The binder covers a largely hydrophobic surface on sarcosine oxidase subunit gamma, formed by the target's N-terminal segment, a helix near its C-terminus and a neighboring stretch of strand and loop, with charged side chains alongside. The binder itself is a helical miniprotein of 90 residues. All structures and changes in binding described here are computed predictions, and none has been checked by experiment.

Target sequence: MLKPGVMQLWRPLPAEDYRAEVAGALVRTVDVGAQFMVSGALDRAAGIAGVCSEGAGALGLVTGTRFSLRLARERLLIVSDNAEAFVPGWHDDGYAVTSMSGAFVAFEIAGQGAIEIVKRATALPLTEPGRSAAVSFAGANVYLYRFGDESTIRLHIDRGLAGYLWQWFEELGRLTPIEAGRA

Starting binder sequence: GGDDEEEDERNLREIREFRKQLRKARKNPEDVDPDVAYKLMFRLFRLAREVRKSPDPELKEAMIEAFDAFAEFFEAYMKNQRRRRDDDDF

The two are predicted to dock like this:
Amino acid sequence: MLKPGVMQLWRPLPAEDYRAEVAGALVRTVDVGAQFMVSGALDRAAGIAGVCSEGAGALGLVTGTRFSLRLARERLLIVSDNAEAFVPGWHDDGYAVTSMSGAFVAFEIAGQGAIEIVKRATALPLTEPGRSAAVSFAGANVYLYRFGDESTIRLHIDRGLAGYLWQWFEELGRLTPIEAGRA
Amino acid sequence: GGDDEEEDERNLREIREFRKQLRKARKNPEDVDPDVAYKLMFRLFRLAREVRKSPDPELKEAMIEAFDAFAEFFEAYMKNQRRRRDDDDF
């Protein structure tokens, strides 16, 4: 993991509800509730949390306040409005849980320009994006999915890299005009 | 100088050299320490801000290609950093 130095070399992540219009899309941070990284017997953990044990892959559509993202064969990120959904640690049913709620920042990219931003940032084939939500986005590992509808994209990124990604949105968005078409 | 045309030419040369540096660094990410990676990231955004001031489309295209090169480097760098940190030679 790249660690920021003692001297900040890019802007800090702004406060909650920060928004910017970038290349015909609205980019903002969002609160997603509690996040749990789960490994092992995913069917058992998913059943306890009331989420899909398959988990959405890259650009997969999820909705609501409780859902799951598939990260690897035996790894899910479970997002829940219940901060007490799991006690962190090993569970007798064969799965392990780590609380990740302070570790990730979530961005939302919404509007007609959102998919063009995604196309710039990732090499994913948009028609077959893959079974894992974990993808490279502007060189950083993120968990990339659609939320609520097909035009709203979210990603979760390590908090230490959120400032980098925010600058990436601002600077690259200004350099890469997209087909906006509407006032 | 202060001449906008001469500054654009300097920036274009700097971007081309930066892209070469990024391609070399991507090939050998194990040779890049975190301080060097920070300097490359800082240089990327500094150049982007300078390019934003110019209407020259060649300069903007070169800068967009530098972002692509940086993303390829950064992906390789981050993958290597995960391997080092995990120290999976138990």
């Amino acid at each position: 993991m790249l660690k920021p130095g003692v001297m900040q070399l890019w802007r800090p992540l702004p406060a909650e509800d920060y928004r910017a219009e970038v290349a015909g899309a609205l980019v903002r941070t969002v609160d997603v509730g509690a996040q749990f990284m789960v490994s092992g017997a995913l069917d058992r953990a998913a059943g306890i949390a009331g989420v899909c044990s398959e988990g959405a892959g890259a650009l997969g559509l999820v909705t609501g306040t409780r859902f799951s993202l598939r990260l690897a064969r035996e790894r899910l990120l479970i997002v829940s409005d219940n901060a007490e959904a799991f006690v962190p640690g090993w569970h007798d049913d064969g799965y392990a849980v780590t609380s990740m709620s302070g570790a990730f920042v979530a961005f939302e990219i919404a509007g007609q320009g959102a998919i063009e931003i995604v196309k710039r940032a990732t090499a994913l084939p948009l028609t077959e994006p893959g079974r894992s939500a974990a993808v490279s986005f502007a060189g950083a590992n993120v968990y990339l999915y659609r939320f609520g509808d097909e035009s709203t994209i979210r990603l979760h990124i390590d908090r230490g890299l959120a400032g980098y990604l925010w600058q990436w949105f601002e600077e690259l968005g200004r350099l890469t005009p997209i087909e906006a078409g509407r006032a | 100088g202060g001449d906008d045309e001469e500054e654009d030419e300097r920036n274009l040369r700097e971007i081309r050299e930066f892209r070469k540096q990024l391609r070399k660094a991507r090939k050998n990410p194990e040779d890049v320490d975190p301080d060097v990676a920070y300097k490359l990231m800082f240089r990327l955004f500094r150049l982007a801000r300078e390019v934003r001031k110019s209407p020259d489309p060649e300069l903007k295209e070169a800068m967009i290609e530098a972002f692509d090169a940086f993303a390829e480097f950064f992906e390789a760098y981050m993958k290597n950093q995960r391997r080092r940190r995990d120290d999976d030679d138990f």

The starting binder, which serves as the first working design, meets the target through helices 2 and 3. Every mutation is on the binder, and each variant is made from the current working design and compared with it.

The R85→Q variant is thought to leave the binder about as able to bind the target as before. R85, on helix 3, only grazes target M1, and glutamine makes no lasting contact. So marginal an interaction appears to contribute little, and the mutation is not kept.

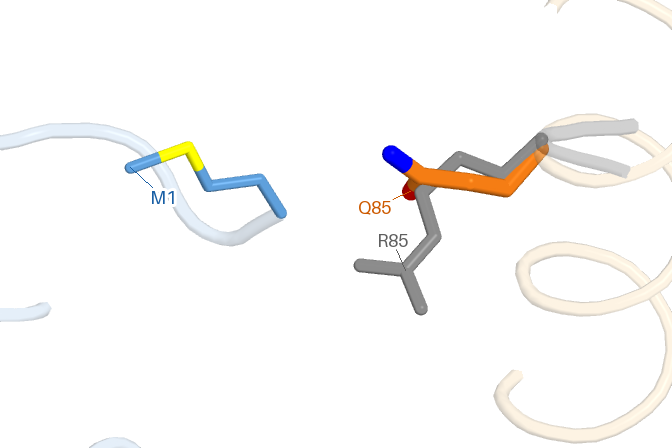
R85→Q near target M1, with the old side chain in gray, the new one in orange and the target in blue. Each close-up shows one of several predicted models, with close polar atoms joined by dashes; only those that persist from model to model count as bonds in the text.

Our model suggests that F45→L severely hinders recognition of the target. F45, on helix 2, lies against Y164, Q167, W168 and E171 of the target's C-terminal helix, whereas leucine reaches only Y164 and Q167. Binder F74 also trades its contact with target Y164 for one with A140. Leucine is hydrophobic but probably too small to replace the broad aromatic face, and F45 stays.

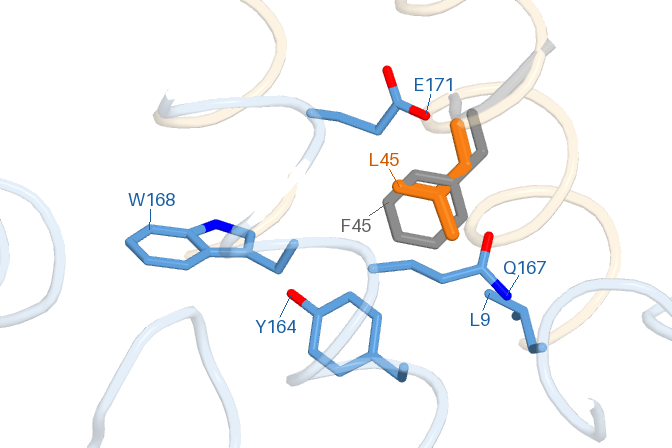
F45→L with target L9, Y164, Q167, W168 and E171.

The next variant assessed is F74→N + E75→D + M78→L, and its predicted binding is far weaker than that of the working design. Originally these helix 3 residues cover target L2, G139, L161 and Y164 (F74), S136 (E75) and M1 (M78). The variant docks differently: N74 hydrogen-bonds to the backbone of target S99, L78 rests on G102 and A103, and D75 has no stable partner. Removing an aromatic ring from a hydrophobic patch is a plausible cause, although the three effects cannot be separated. None of the mutations is kept.

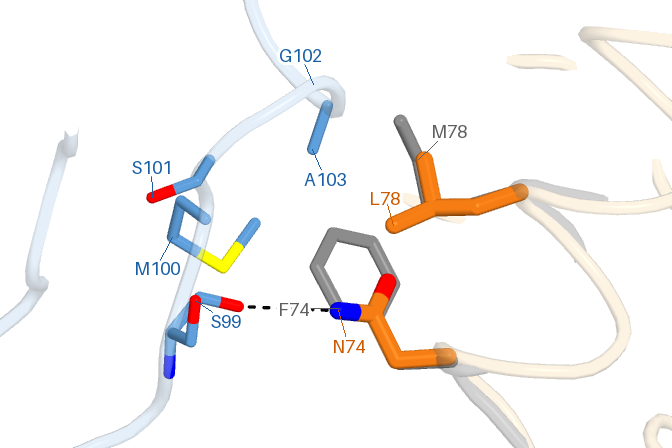
F74→N + M78→L with target S99, M100, S101, G102 and A103, the old binder superimposed on the new pose.

With M63→Y on the binder, predicted binding falls sharply. M63, on helix 3, sits against target L175, while the tyrosine variant cannot be placed reliably on the target, leaving no new contacts to interpret. A rigid, bulky ring may not fit where flexible methionine does. The working design retains M63.

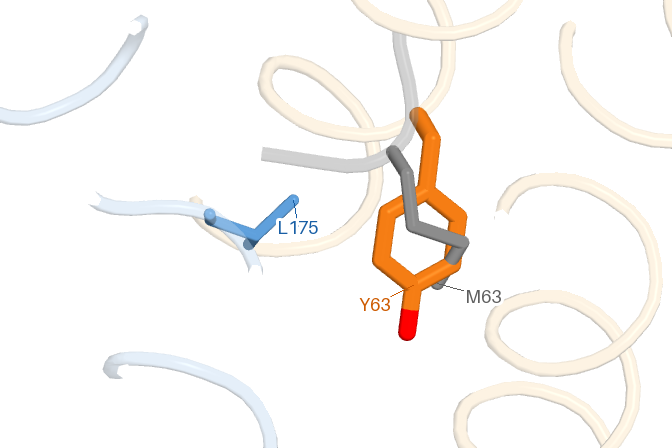
M63→Y with target L175.

For binding to the target, Y38→W + F42→M + A48→R is predicted to be very harmful. On helix 2 of the working design, Y38 touches target L9, F42 has no persistent contact and A48 lies against target E171. The variant has no dependable binding geometry. Larger side chains at 38 or 48 could crowd the interface, but no single mutation can be blamed, and all three are discarded.

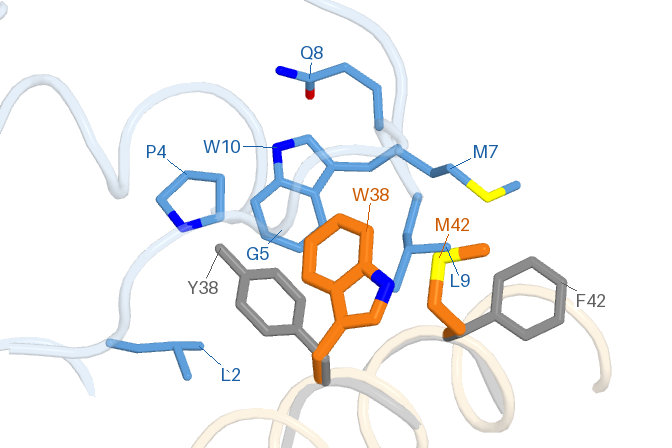
Y38→W + F42→M with target L2, P4, G5, M7, Q8, L9 and W10, the variant superimposed on the earlier design's pose.

The A71→Y variant is expected to leave the binder much less able to bind the target. A71, on helix 3, faces target loop residue A138. Tyrosine extends this contact to G139, but binder F74 loses target L161. The large ring seems to gain its extra contact at the expense of nearby hydrophobic packing, and it is not adopted.

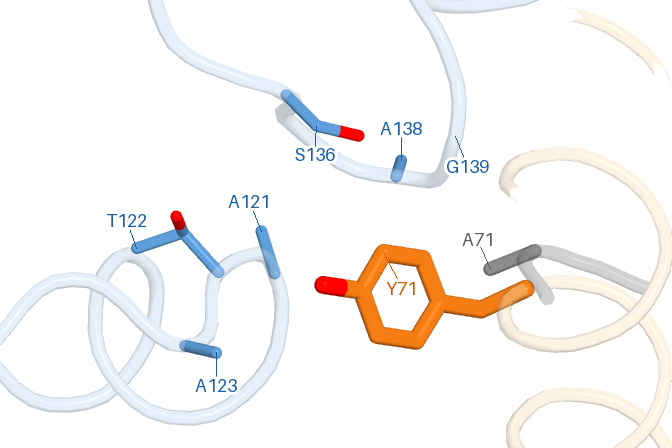
A71→Y with target A121, T122, A123, S136, A138 and G139.

Modelling suggests that E75→L strongly impairs recognition of the target. E75 rests on target S136, whereas leucine only brushes S136 and G139. Elsewhere, the salt bridge from binder D68 to target R120 disappears and one forms between binder R49 and target E171. The new pair may not make up for the old, or leucine may be a poor neighbor for the polar serine. E75 remains.

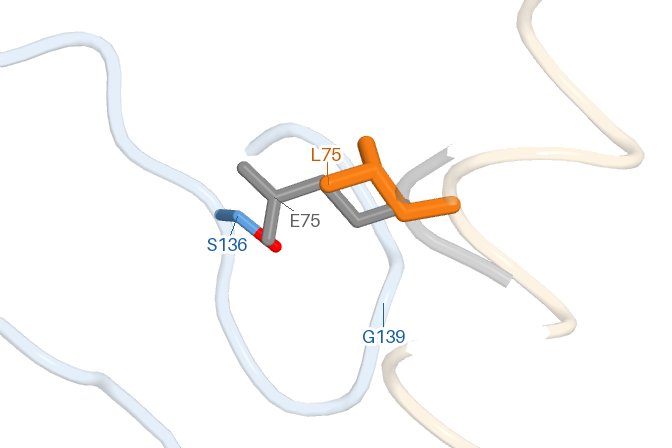
E75→L with target S136 and G139.

When the I64→L variant is assessed, its computed binding is stronger than that of the working design. I64, on helix 3, contacts target L172, L175 and T176, and leucine keeps only L175 and T176. The contacts therefore do not explain the gain, though leucine's greater preference for helices or its different branching may help. I64→L is carried forward into the working design.

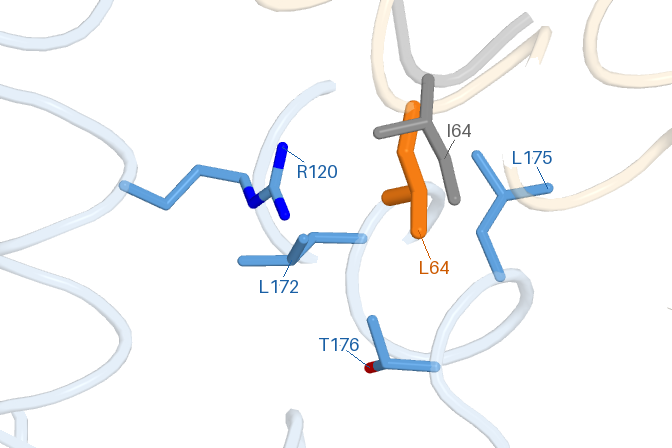
I64→L with target R120, L172, L175 and T176.

With Y38→Q + F67→M + A71→G on the binder, predicted binding rises. Y38 has no stable contact in the current working design, and glutamine lightly touches target L2, K3 and V6. On helix 3, M67 preserves the contacts of F67 with target W168 and E171 while exchanging L175 for L172. G71 skims target A138 and G139, where alanine sat against A138, and binder F42 now reaches target W10. Smaller or more flexible side chains may let the helices settle more favorably, but the benefit cannot be assigned to any one mutation. All three join L64 in the working design.

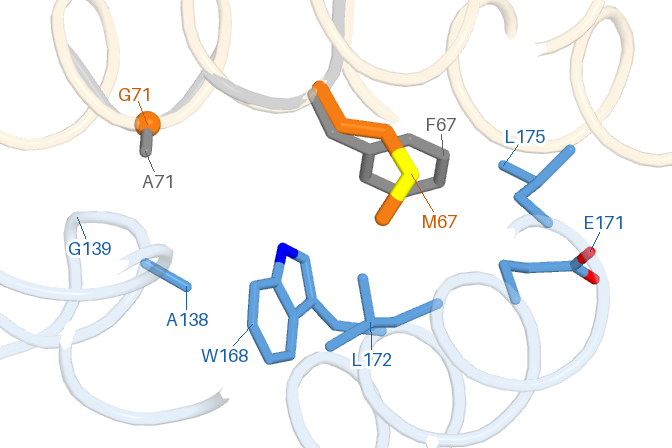
F67→M + A71→G with target A138, G139, W168, E171, L172 and L175.

For target binding, R52→Q is computed to be highly detrimental. R52, on helix 2, forms a salt bridge with target E171 and lies along target R174 despite their like charges. Glutamine still touches R174 and hydrogen-bonds to E171. The salt bridge thus appears to be worth more than a neutral hydrogen bond and any relief from repulsion, and R52 is retained.

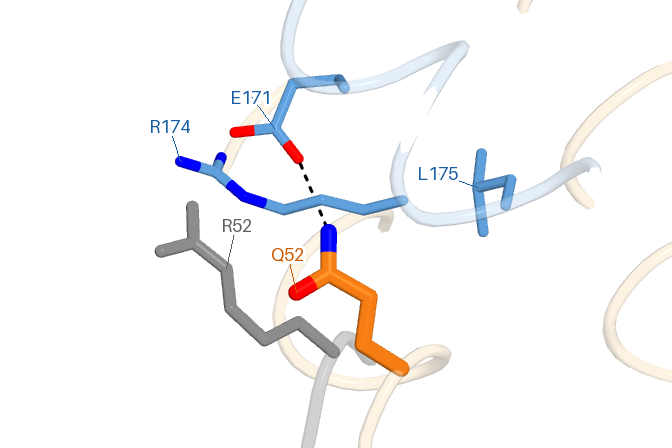
R52→Q with target E171, R174 and L175.

The R85→A variant is predicted to leave the binder's ability to bind essentially unchanged. Alanine gives up the glancing contact with target M1, as glutamine did, which again suggests that this side chain matters little. The working design stays as it is.

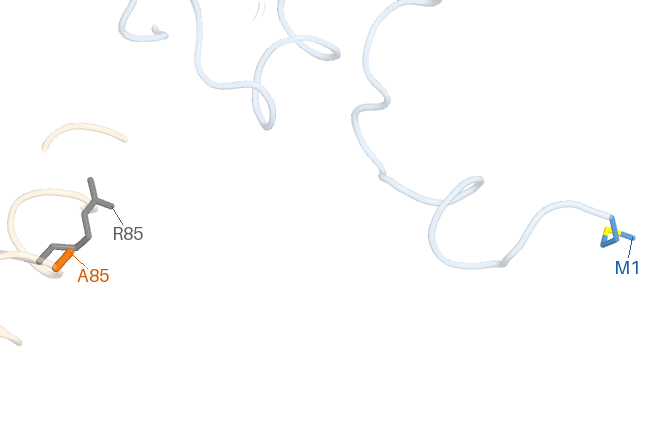
R85→A with target M1.

Our model suggests that E9→A + K20→A + R85→A has no appreciable effect on recognition of the target. Binder positions 9 and 20 lie on helix 1 and make no sustained target contact before or after mutation, while position 85 again loses only its faint touch on target M1. These charges seem dispensable for binding, and the mutations are not carried forward.

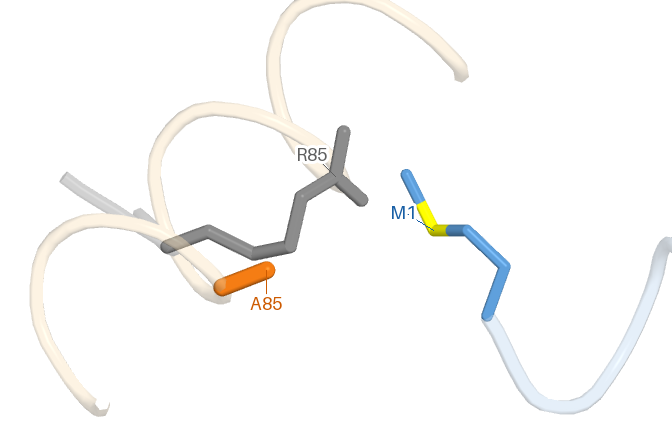
The R85→A mutation of this variant, with target M1.

Assessed next is L64→D, whose modelled binding is far weaker than that of the working design. L64 by now nestles against target R120, L175 and T176, and with aspartate no reliable bound arrangement emerges. Although R120 offers an opposite charge, a short carboxylate is probably costly to bury beside L175 and cannot supply the nonpolar packing of leucine or isoleucine. L64 is kept.

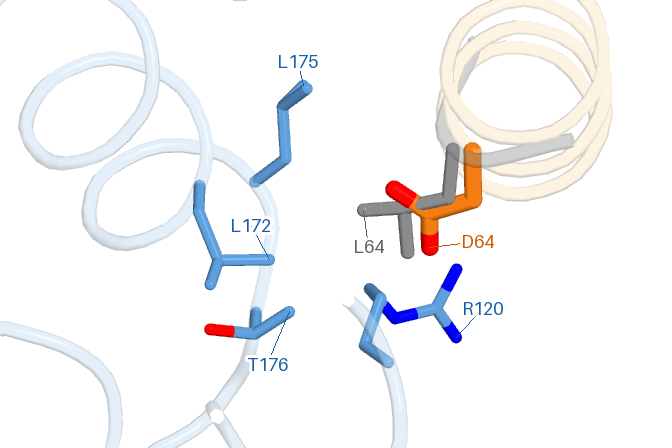
L64→D with target R120, L172, L175 and T176, the variant superimposed on the earlier design's pose.

With R19→I on the binder, predicted binding is about level with that of the working design. This helix 1 position lies away from the target, and neither side chain engages it, which likely accounts for the result. The mutation is not adopted.

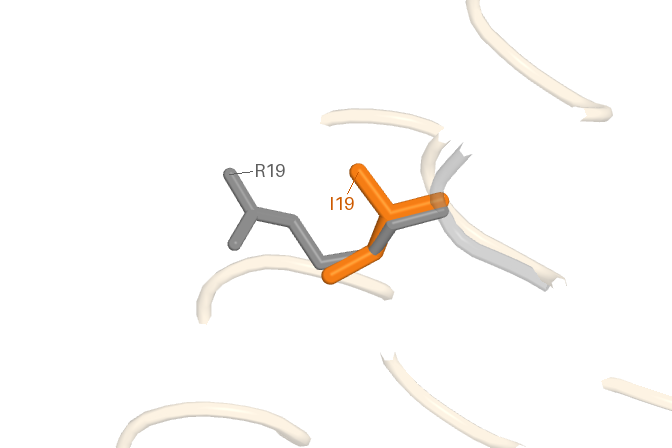
R19→I, with no target residue close enough to be drawn.

For binding to the target, Y77→F is predicted to be of little consequence. Y77, on helix 3, leans on target M1 and hydrogen-bonds to its backbone. Phenylalanine lacks the hydroxyl and contacts target L2 instead, so the new hydrophobic contact may offset what is lost. Y77 remains.

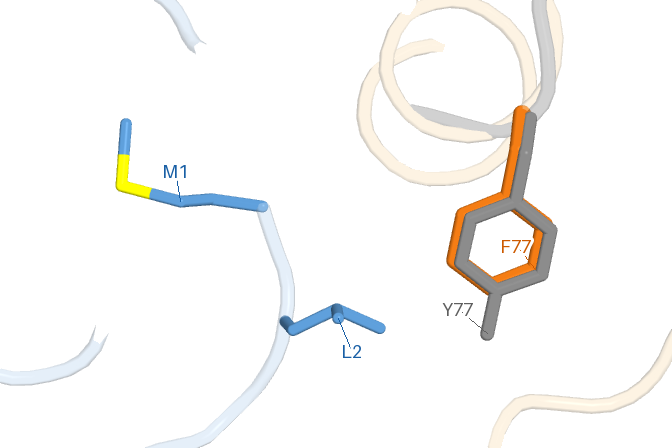
Y77→F with target M1 and L2.

The best design overall carries Y38→Q + I64→L + F67→M + A71→G. It is predicted to bind far better than the starting binder, and its interface is modelled with confidence.

Final binder sequence: GGDDEEEDERNLREIREFRKQLRKARKNPEDVDPDVAQKLMFRLFRLAREVRKSPDPELKEAMLEAMDAFGEFFEAYMKNQRRRRDDDDF

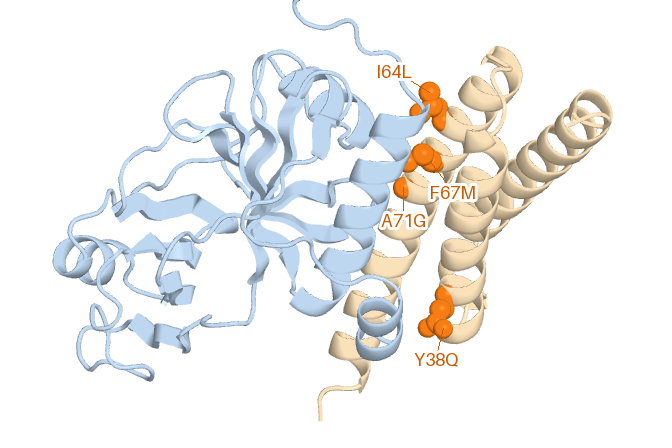
The final complex, with the target in pale blue, the binder in pale orange and the side chains that differ from the start as orange spheres.

The predictions favor a binder that lays a closely fitted hydrophobic face along the target's C-terminal helix. That face has an aromatic ring at binder position 45 spanning target Y164 and W168, methionine at 63 and leucine at 64 against target L175. Binder F74 links target L2, L161 and Y164, and M67 meets target W168 and L172, although both positions are tested only in combination. A small residue, alanine or glycine, suits binder position 71 opposite the target's A138 loop. In the final model, binder M41, F42 and F70 add further packing, while Y77 and Q81 hydrogen-bond to the backbone of target M1; phenylalanine serves about equally well at 77.

Around this core, the predictions favor arginine at binder position 52 paired with target E171, and glutamate at 75 beside target S136. Salt bridges from binder D68 to target R120 and from binder D35 to target K3 are present but not tested directly. The changes to avoid are shrinking 45 to leucine, placing a bulky ring at 63 or 71, putting a negative charge at 64, neutralizing 52 and making 75 hydrophobic. Position 85 and the sites tried on helix 1 have little influence on predicted binding.